Target, a PaaI family thioesterase from Evtepia sp. (possibly a single domain): MNDNEMMRRVAAGIQNQSFGKLLGLQVEEAEEGRVVISCQKRDDLLQQTGLLHGGVTGALCEAAAGYAGLTVLPEGSSVIGVEYKINFLRAITTDKAYAVAKVIKRGKQLLVMDVEAFNEGSDKVAAKMIFTGTPTQG

Starting nanobody, numbered sequentially along the chain: QVQLQESGGGLVQPGGSLRLSCIASGRTSSIKRMGWFRQVPGKERTFVSGIFLSNGRTYYVNSVKGRFTISRDRAKNTVYLQMNSLKPEDTAVYYCAARERFPQYPYWGQGTQVTVSS

A model of the two together, with the target as the first chain:
């Protein structure tokens, strides 16, 4: 499957999920084992001091992890989250936030993804997540 | 490698317009995104606008939405930034940048000065 085809598959997955649409998630890059998903800041996604709410950063990273898992599974598969841990390292201050998710373990029973969030235009990690999920047949 | 050359900067009165150009040359086939950053002396470069070369999708920082428009001419390997309704706070050195893969921008132009006098 080429990168353009993977992009369309991930984009379609986002459009079929109400929560992804609610957050305004967009696929930026997609390839086997790696996706980049973005979220545009809006006033209703901010915490009380005007920074992007940490829950939104978490949702962005979790979505990116799930779609990265889909890129290494057969069509029709799903990824069910088992657990994740997120550390917030820097504030998200730019108008657009990004999450890069990579599959680091492709087990029959478990997938593990490494996820990093970034401010637009920066290569400094703003949040780090390790996500564990389990593949299911669709 | 990829070389980027900006042009179009200058001195303009508040409310005026400028159009910046960035010509890309060299091994440009791997470039997926181009964009504009700006830098005020003593501060870090900050994102202004970007464009995806595959589908033309554009992005803007909120402070320039409605005033700046990024566009491209594929035939000339050129990206433009049309800057309208310029304000003194838009005064900066503007840099063109290009990226093959998120998150780094490894390719940068030399910068072009934009000065909005008040």
């Amino acid at each position: 499957m080429n990168d353009n085809e993977m992009m369309r598959r991930v984009a379609a997955g986002i459009q079929n999920q109400s929560f992804g649409k609610l957050l305004g998630l967009q696929v930026e890059e997609a390839e086997e084992g790696r996706v980049v998903i973005s979220c545009q800041k809006r006033d209703d996604l901010l915490q009380q001091t005007g920074l992007l709410h940490g829950g939104v950063t978490g949702a962005l990273c979790e979505a990116a992890a799930g779609y990265a898992g889909l890129t290494v599974l057969p069509e029709g598969s799903s990824v069910i989250g088992v657990e994740y841990k997120i550390n917030f390292l820097r504030a998200i201050t730019t108008d657009k936030a990004y999450a890069v998710a990579k599959v680091i373990k492709r087990g029959k029973q478990l997938l593990v993804m490494d996820v990093e969030a970034f401010n637009e235009g920066s290569d400094k990690v703003a949040a780090k997540m390790i996500f564990t999920g389990t593949p299911t047949q669709g | 490698q990829v070389q980027l050359q900006e042009s179009g900067g200058g001195l303009v009165q508040p409310g005026g317009s400028l159009r910046l150009s960035c010509i890309a040359s060299g091994r440009t086939s791997s470039i997926k995104r181009m964009g504009w950053f700006r830098q005020v002396p003593g501060k870090e470069r900050t994102f202004v606008s970007g464009i995806f070369l595959s589908n033309g999708r554009t992005y803007y920082v909120n402070s320039v939405k409605g005033r700046f428009t990024i566009s491209r001419d594929r035939a000339k390997n050129t990206v433009y930034l049309q800057m309208n309704s310029l304000k003194p706070e838009d005064t900066a050195v503007y840099y063109c940048a290009a990226r093959e893969r998120f998150p780094q921008y490894p390719y940068w132009g030399q910068g072009t000065q934009v000065t909005v006098s008040s």

The site lay mostly on the target's strands, where the acidic E28, E29 and E31 ran near R34 and a hydrophobic patch of V36, Y98, V100 and F118. Loops supplied D95 and the stretch from E120 to D123. The nanobody met this surface with CDR2, CDR3 and part of its framework. Every structure and binding outcome here came from computation, and none was measured.

## Step 1: position 105

Our model suggested that Y to Q at position 105 severely hindered recognition of the target. The binder's Y105, in CDR3, had no persistent target contact, yet the glutamine variant could not be placed reliably. The ring may have supported the loop's shape, but the contacts offered no explanation.

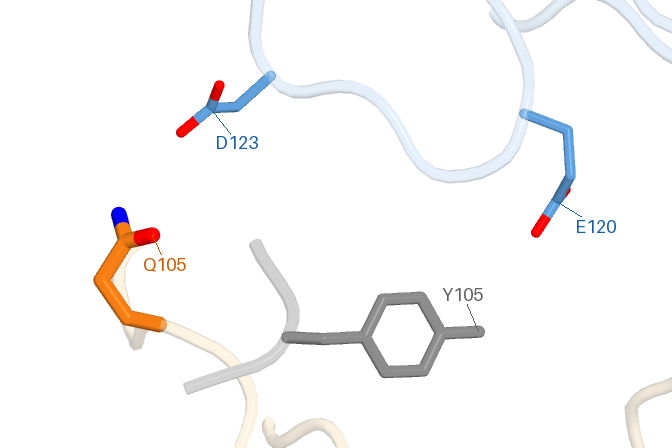
Y to Q at position 105, laid onto the parent's pose, with the old side chain gray, the new one orange and target E120 and D123 blue. Dashes in these pictures mark polar contacts in a single prediction; some don't hold up in repeat predictions, and the text doesn't count them.

## Step 2: positions 33 and 57

R to K at position 33 with R to Y at position 57 gave a large predicted loss. The binder's R33, in CDR1, had no steady partner, whereas its R57, in CDR2, formed a salt bridge with target E28. Tyrosine could not supply that charge, a plausible cost, although no dependable pose emerged.

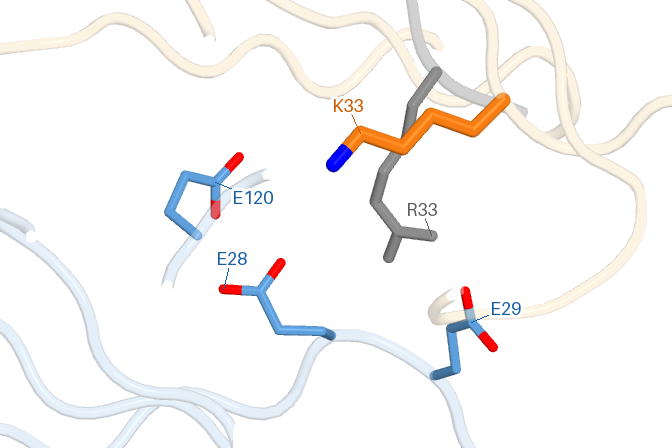
R to K at position 33, with target E28, E29 and E120.

## Step 3: positions 33 and 105

Modelling placed R to K at position 33 with Y to D at position 105 far below the parent sequence. Neither original residue held the target steadily, and the variant's placement was uncertain. Both replacements of Y105 had now accompanied losses, hinting at an indirect role for the tyrosine.

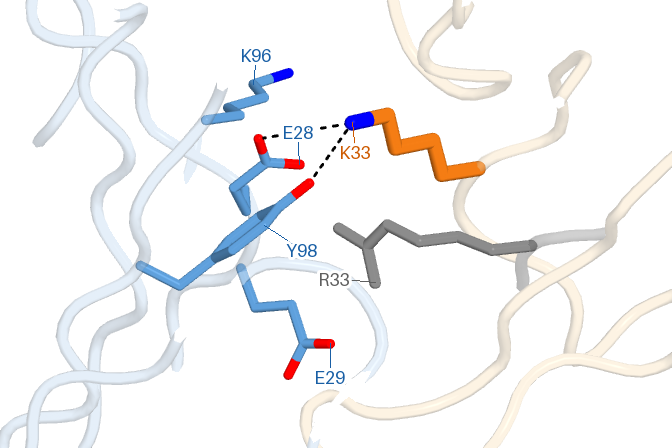
R to K at position 33, with target E28, E29, K96 and Y98.

## Step 4: positions 57 and 102

Within the binder, R to T at position 57 and F to M at position 102 sharply decreased predicted affinity. F102, in CDR3, had rested against target V36, Y98, V100 and F118 while making backbone hydrogen bonds with E29 and R34. The ring and the bridge to E28 went together, leaving no trustworthy pose and no way to divide the cost.

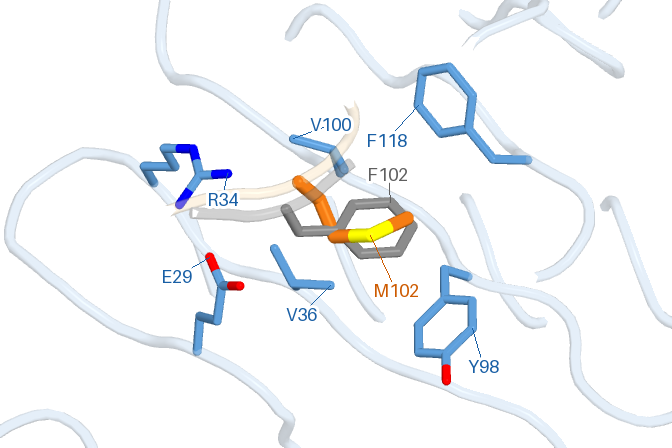
F to M at position 102, with target V36, Y98, V100 and F118.

## Step 5: position 102

As a result of F to L at position 102, much of the predicted affinity was lost. Leucine kept the hydrophobic character, but the complex no longer settled into a convincing arrangement. I inferred that the target's patch needed the particular size and flat shape of phenylalanine.

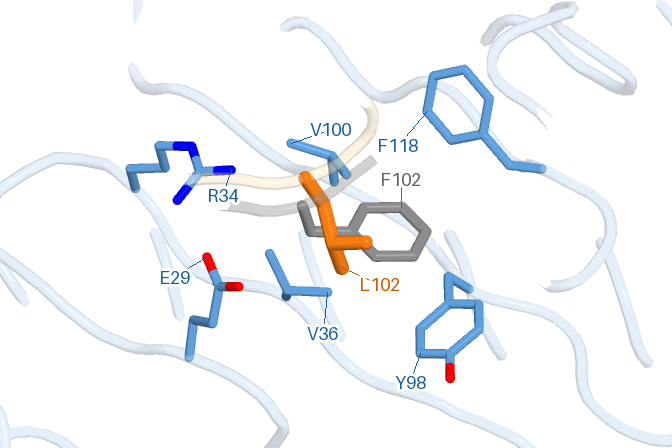
F to L at position 102, with target V36, Y98, V100 and F118.

## Step 6: positions 33 and 101

Introducing R to H at position 33 and R to F at position 101 lowered predicted affinity. The binder's R101, in CDR3, had formed a salt bridge with target E31 and lain against R34, despite their like charges. Phenylalanine gave up the charge pairing, which may have mattered, but the mutations came together and the pose was unresolved.

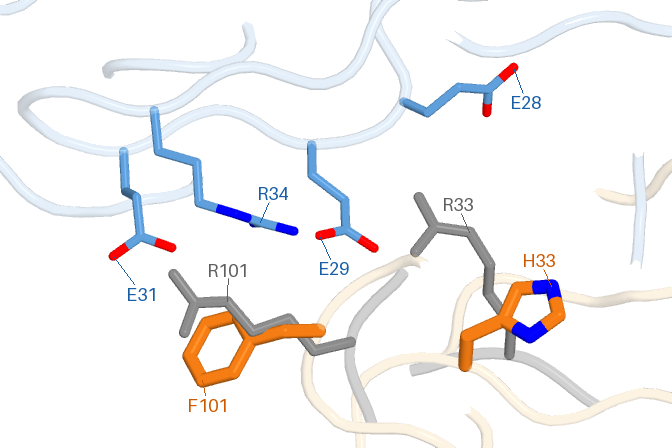
R to F at position 101 and R to H at position 33, with target E28, E29, E31 and R34.

## Step 7: position 101

The model suggested that R to K at position 101 left recognition about the same. Lysine reproduced the bridge to target E31, the packing against R34 and the nearby like charge. Either basic residue apparently served, and the parent sequence stayed unchanged.

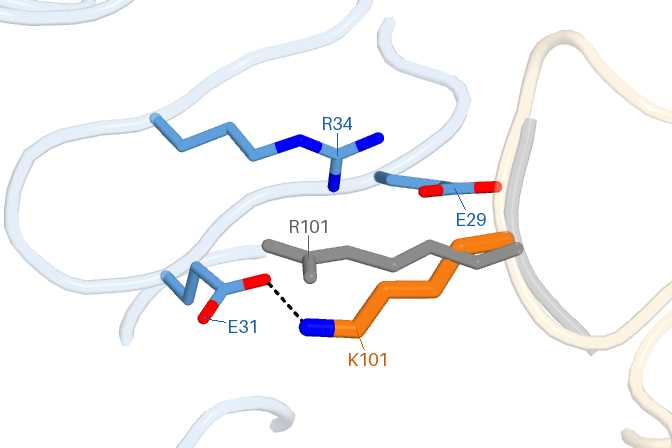
R to K at position 101, with target E29, E31 and R34.

## Step 8: positions 57 and 103

For R to Y at position 57 with P to H at position 103, the computed verdict was a heavy loss. The binder's P103 had nestled against target F118 and D123, and probably stiffened CDR3 beside F102. That restraint and the E28 bridge were both removed, and no reliable complex was found.

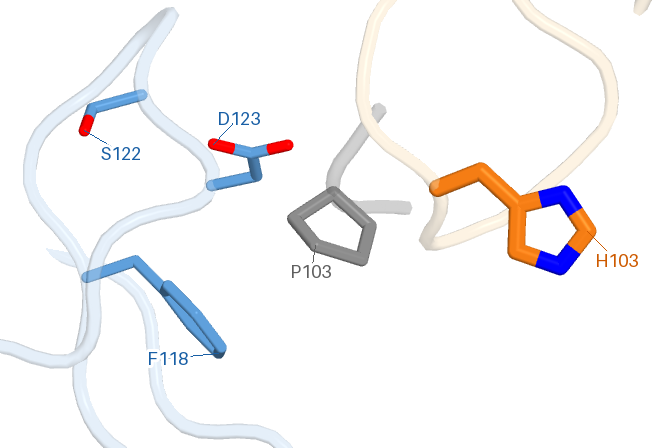
P to H at position 103, laid onto the parent's pose, with target F118, S122 and D123.

## Step 9: positions 33 and 57

R to Y at position 33 with R to S at position 57 was predicted to fall below the parent sequence. Serine was short and uncharged, a poor substitute for an arginine reaching target E28. With the pose in doubt, the contribution of the binder's Y33 was unreadable.

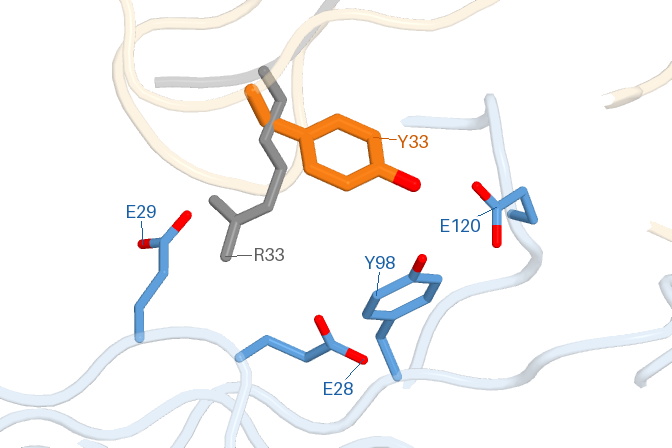
R to Y at position 33, with target E28, E29, Y98 and E120.

## Step 10: position 52

In the binder's CDR2, F to Y at position 52 greatly increased predicted affinity. Phenylalanine had packed against target E28 alone, while tyrosine reached E29 too. Elsewhere, the binder's Y59 gained packing against E28, and its R99 gained a salt bridge with E29. A ring bearing a hydroxyl presumably suited this acidic edge better. This variant became the parent sequence.

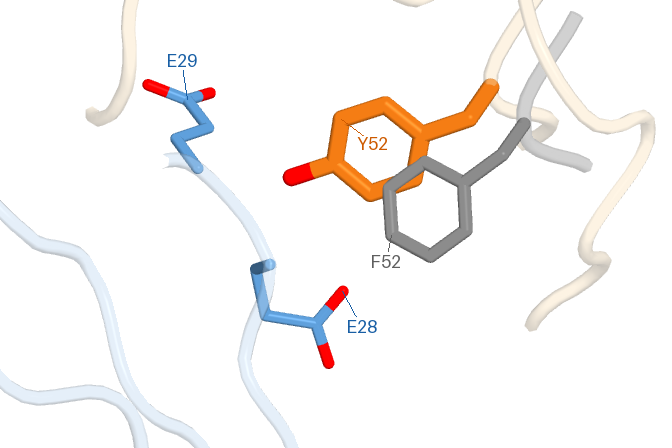
F to Y at position 52, with target E28 and E29.

## Step 11: position 99

With R to Y at position 99, predicted affinity dropped steeply. This CDR3 residue's salt bridge with target E29 became a neutral hydrogen bond. The binder's Y59 also let go of E28, and its R33 lost a bridge to E120 present in the new parent sequence. The likeliest reading was that E29 needed a charged partner.

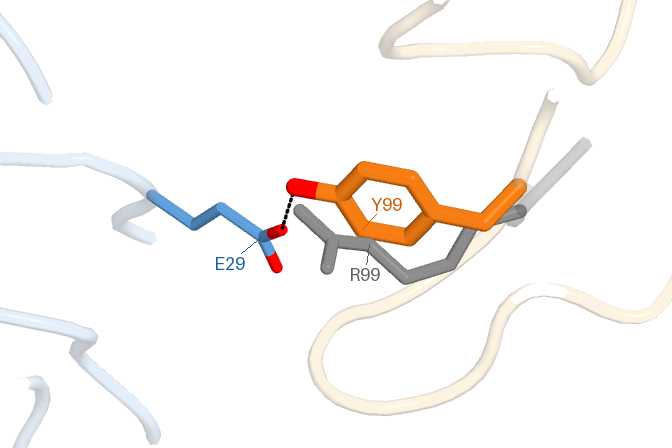
R to Y at position 99, with target E29.

## Step 12: positions 33 and 101

Introducing R to F at position 33 and R to K at position 101 raised predicted affinity. The binder's F33 gave up the E120 bridge and found no lasting contact. K101 kept target E31 and the packing against R34, now without the close approach of like charges. Less repulsion may have helped, but lysine alone had been neutral in the earlier background, so neither mutation could take the credit. Both were carried forward.

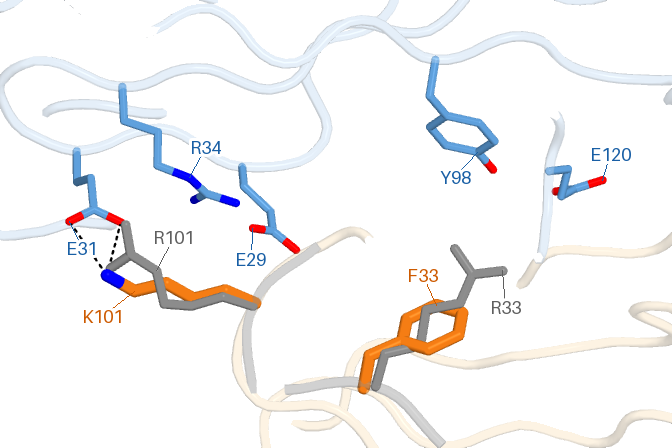
R to K at position 101 and R to F at position 33, with target E31, R34 and E120.

## Step 13: positions 34 and 59

Our model suggested that M to V at position 34 with Y to L at position 59 enhanced recognition. The binder's position 34, in CDR1, had no steady target contact either way. In CDR2, Y59 had hydrogen bonded and packed with target E28, whereas leucine only grazed E28, K96 and Y98. The contacts did not explain the gain. Both mutations entered the parent sequence.

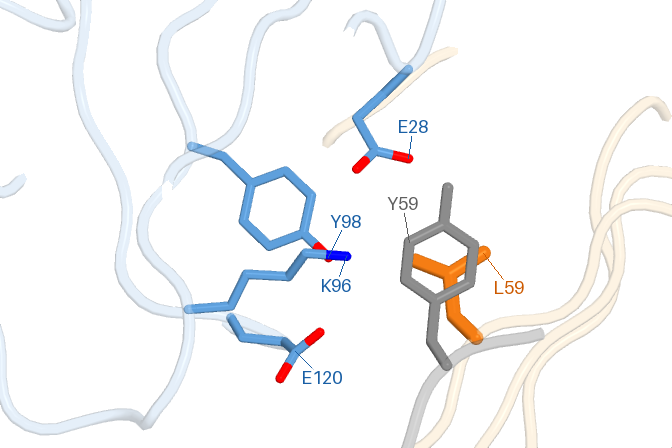
Y to L at position 59, with target E28, K96, Y98 and E120.

## Step 14: positions 57 and 102

R to S at position 57 with F to Y at position 102 brought a large computed loss. Serine abandoned target E28. The binder's Y102 hydrogen bonded to the backbone of N119 and G121 and kept Y98, F118 and the bond to R34, but lost V36, V100 and the bond to E29. The hydroxyl may have drawn the ring out of its seat, though the missing salt bridge could also account for the drop.

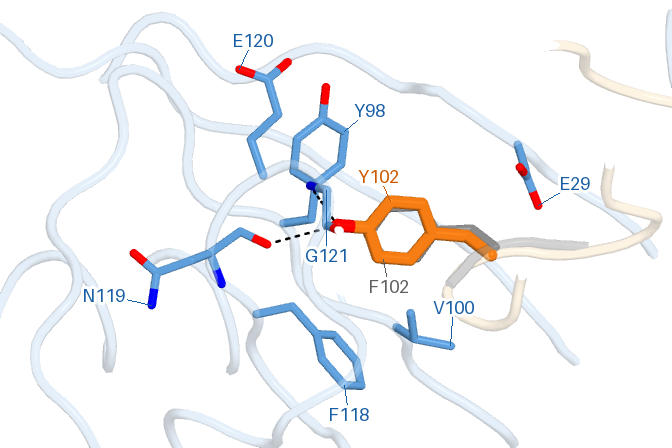
F to Y at position 102, with target Y98, V100, F118, N119 and G121.

## Step 15: positions 52 and 102

Modelling put Y to T at position 52 with F to W at position 102 far below the parent sequence. Threonine lost the tyrosine's packing on target E28 and E29 and its hydrogen bond to E29. Tryptophan kept phenylalanine's contacts and added E120, but the pose shifted. The binder's R99 lost E29, and N62 and P103 lost packing on D95 and D123. New contacts, including binder E44 with target R90 and K124, apparently did not compensate.

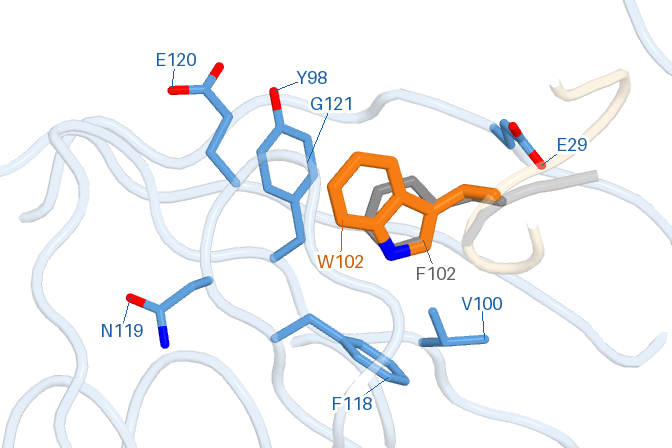
F to W at position 102, with target Y98, V100, F118 and E120.

## Step 16: positions 102 and 103

Within CDR3, F to E at position 102 and P to I at position 103 markedly decreased predicted affinity. Glutamate left the hydrophobic patch and the backbone bonds for a salt bridge with the target's K102. Isoleucine lay against V100 and F118, losing D123. The binder's K32 picked up E29 but approached the like-charged R34, and F47 lost G121. The new charge pairs seemed a poor exchange for the aromatic packing.

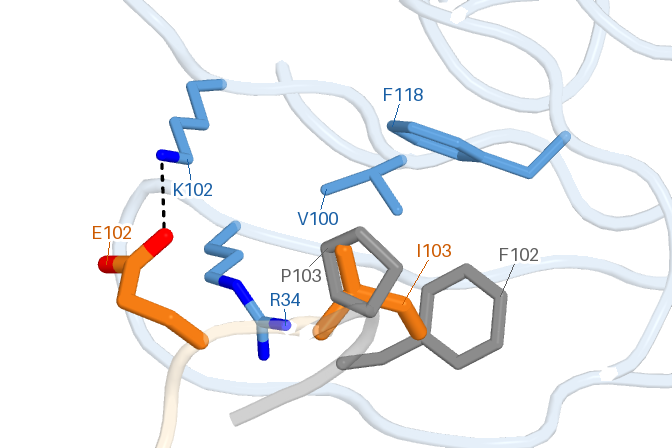
F to E at position 102 and P to I at position 103, with the old binder laid onto the new pose beside target R34, V100, K102 and F118.

## Step 17: positions 52 and 102

As a result of Y to R at position 52 and F to R at position 102, predicted affinity fell greatly. The binder's R52 bridged to target E28 but lost E29. R102 kept the backbone bonds, packed and hydrogen bonded with Y98 and bridged to E120, yet left V36, V100 and F118. Complementary charge apparently could not replace the two rings.

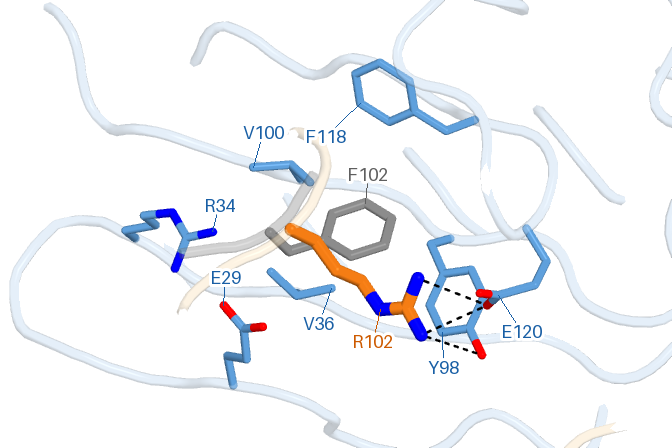
F to R at position 102, with target V36, Y98, V100, F118 and E120.

## The resulting design

The best design came from step 13 and carried F33, V34, Y52, L59 and K101. It was predicted to bind far better than the start, with a confidently modelled interface.

Final sequence: QVQLQESGGGLVQPGGSLRLSCIASGRTSSIKFVGWFRQVPGKERTFVSGIYLSNGRTLYVNSVKGRFTISRDRAKNTVYLQMNSLKPEDTAVYYCAAREKFPQYPYWGQGTQVTVSS

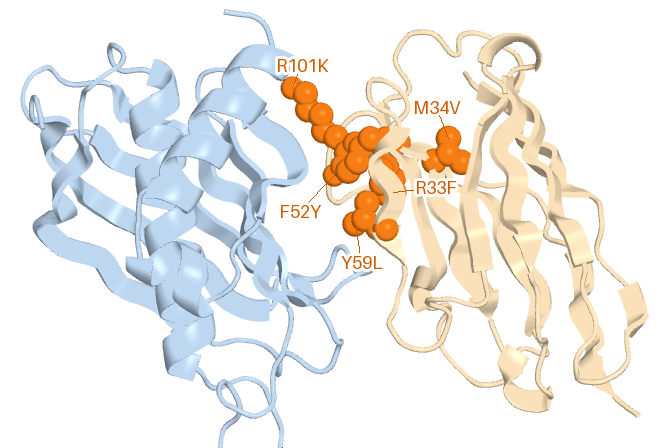
The final complex, with the target pale blue, the binder pale orange and the side chains that differ from the start as orange spheres.

## What this target wanted

The predictions favored phenylalanine at binder position 102, seated on target V36, Y98, V100 and F118, with P103 beside it. Along the acidic edge they favored tyrosine at 52, arginine at 57 for E28, arginine at 99 for E29, and lysine or arginine at 101 for E31. Binder framework residues F37, F47 and N62 completed the interface at target G121, E120 and D95.

They disfavored replacing F102 or removing those positive charges, although only leucine at 102 and tyrosine at 99 showed this in isolation. Y105 was also best kept, despite having no steady contact in the starting pose. The side-chain bonds from binder positions 33 and 59 appeared dispensable, and new salt bridges did not rescue designs that gave up the hydrophobic patch.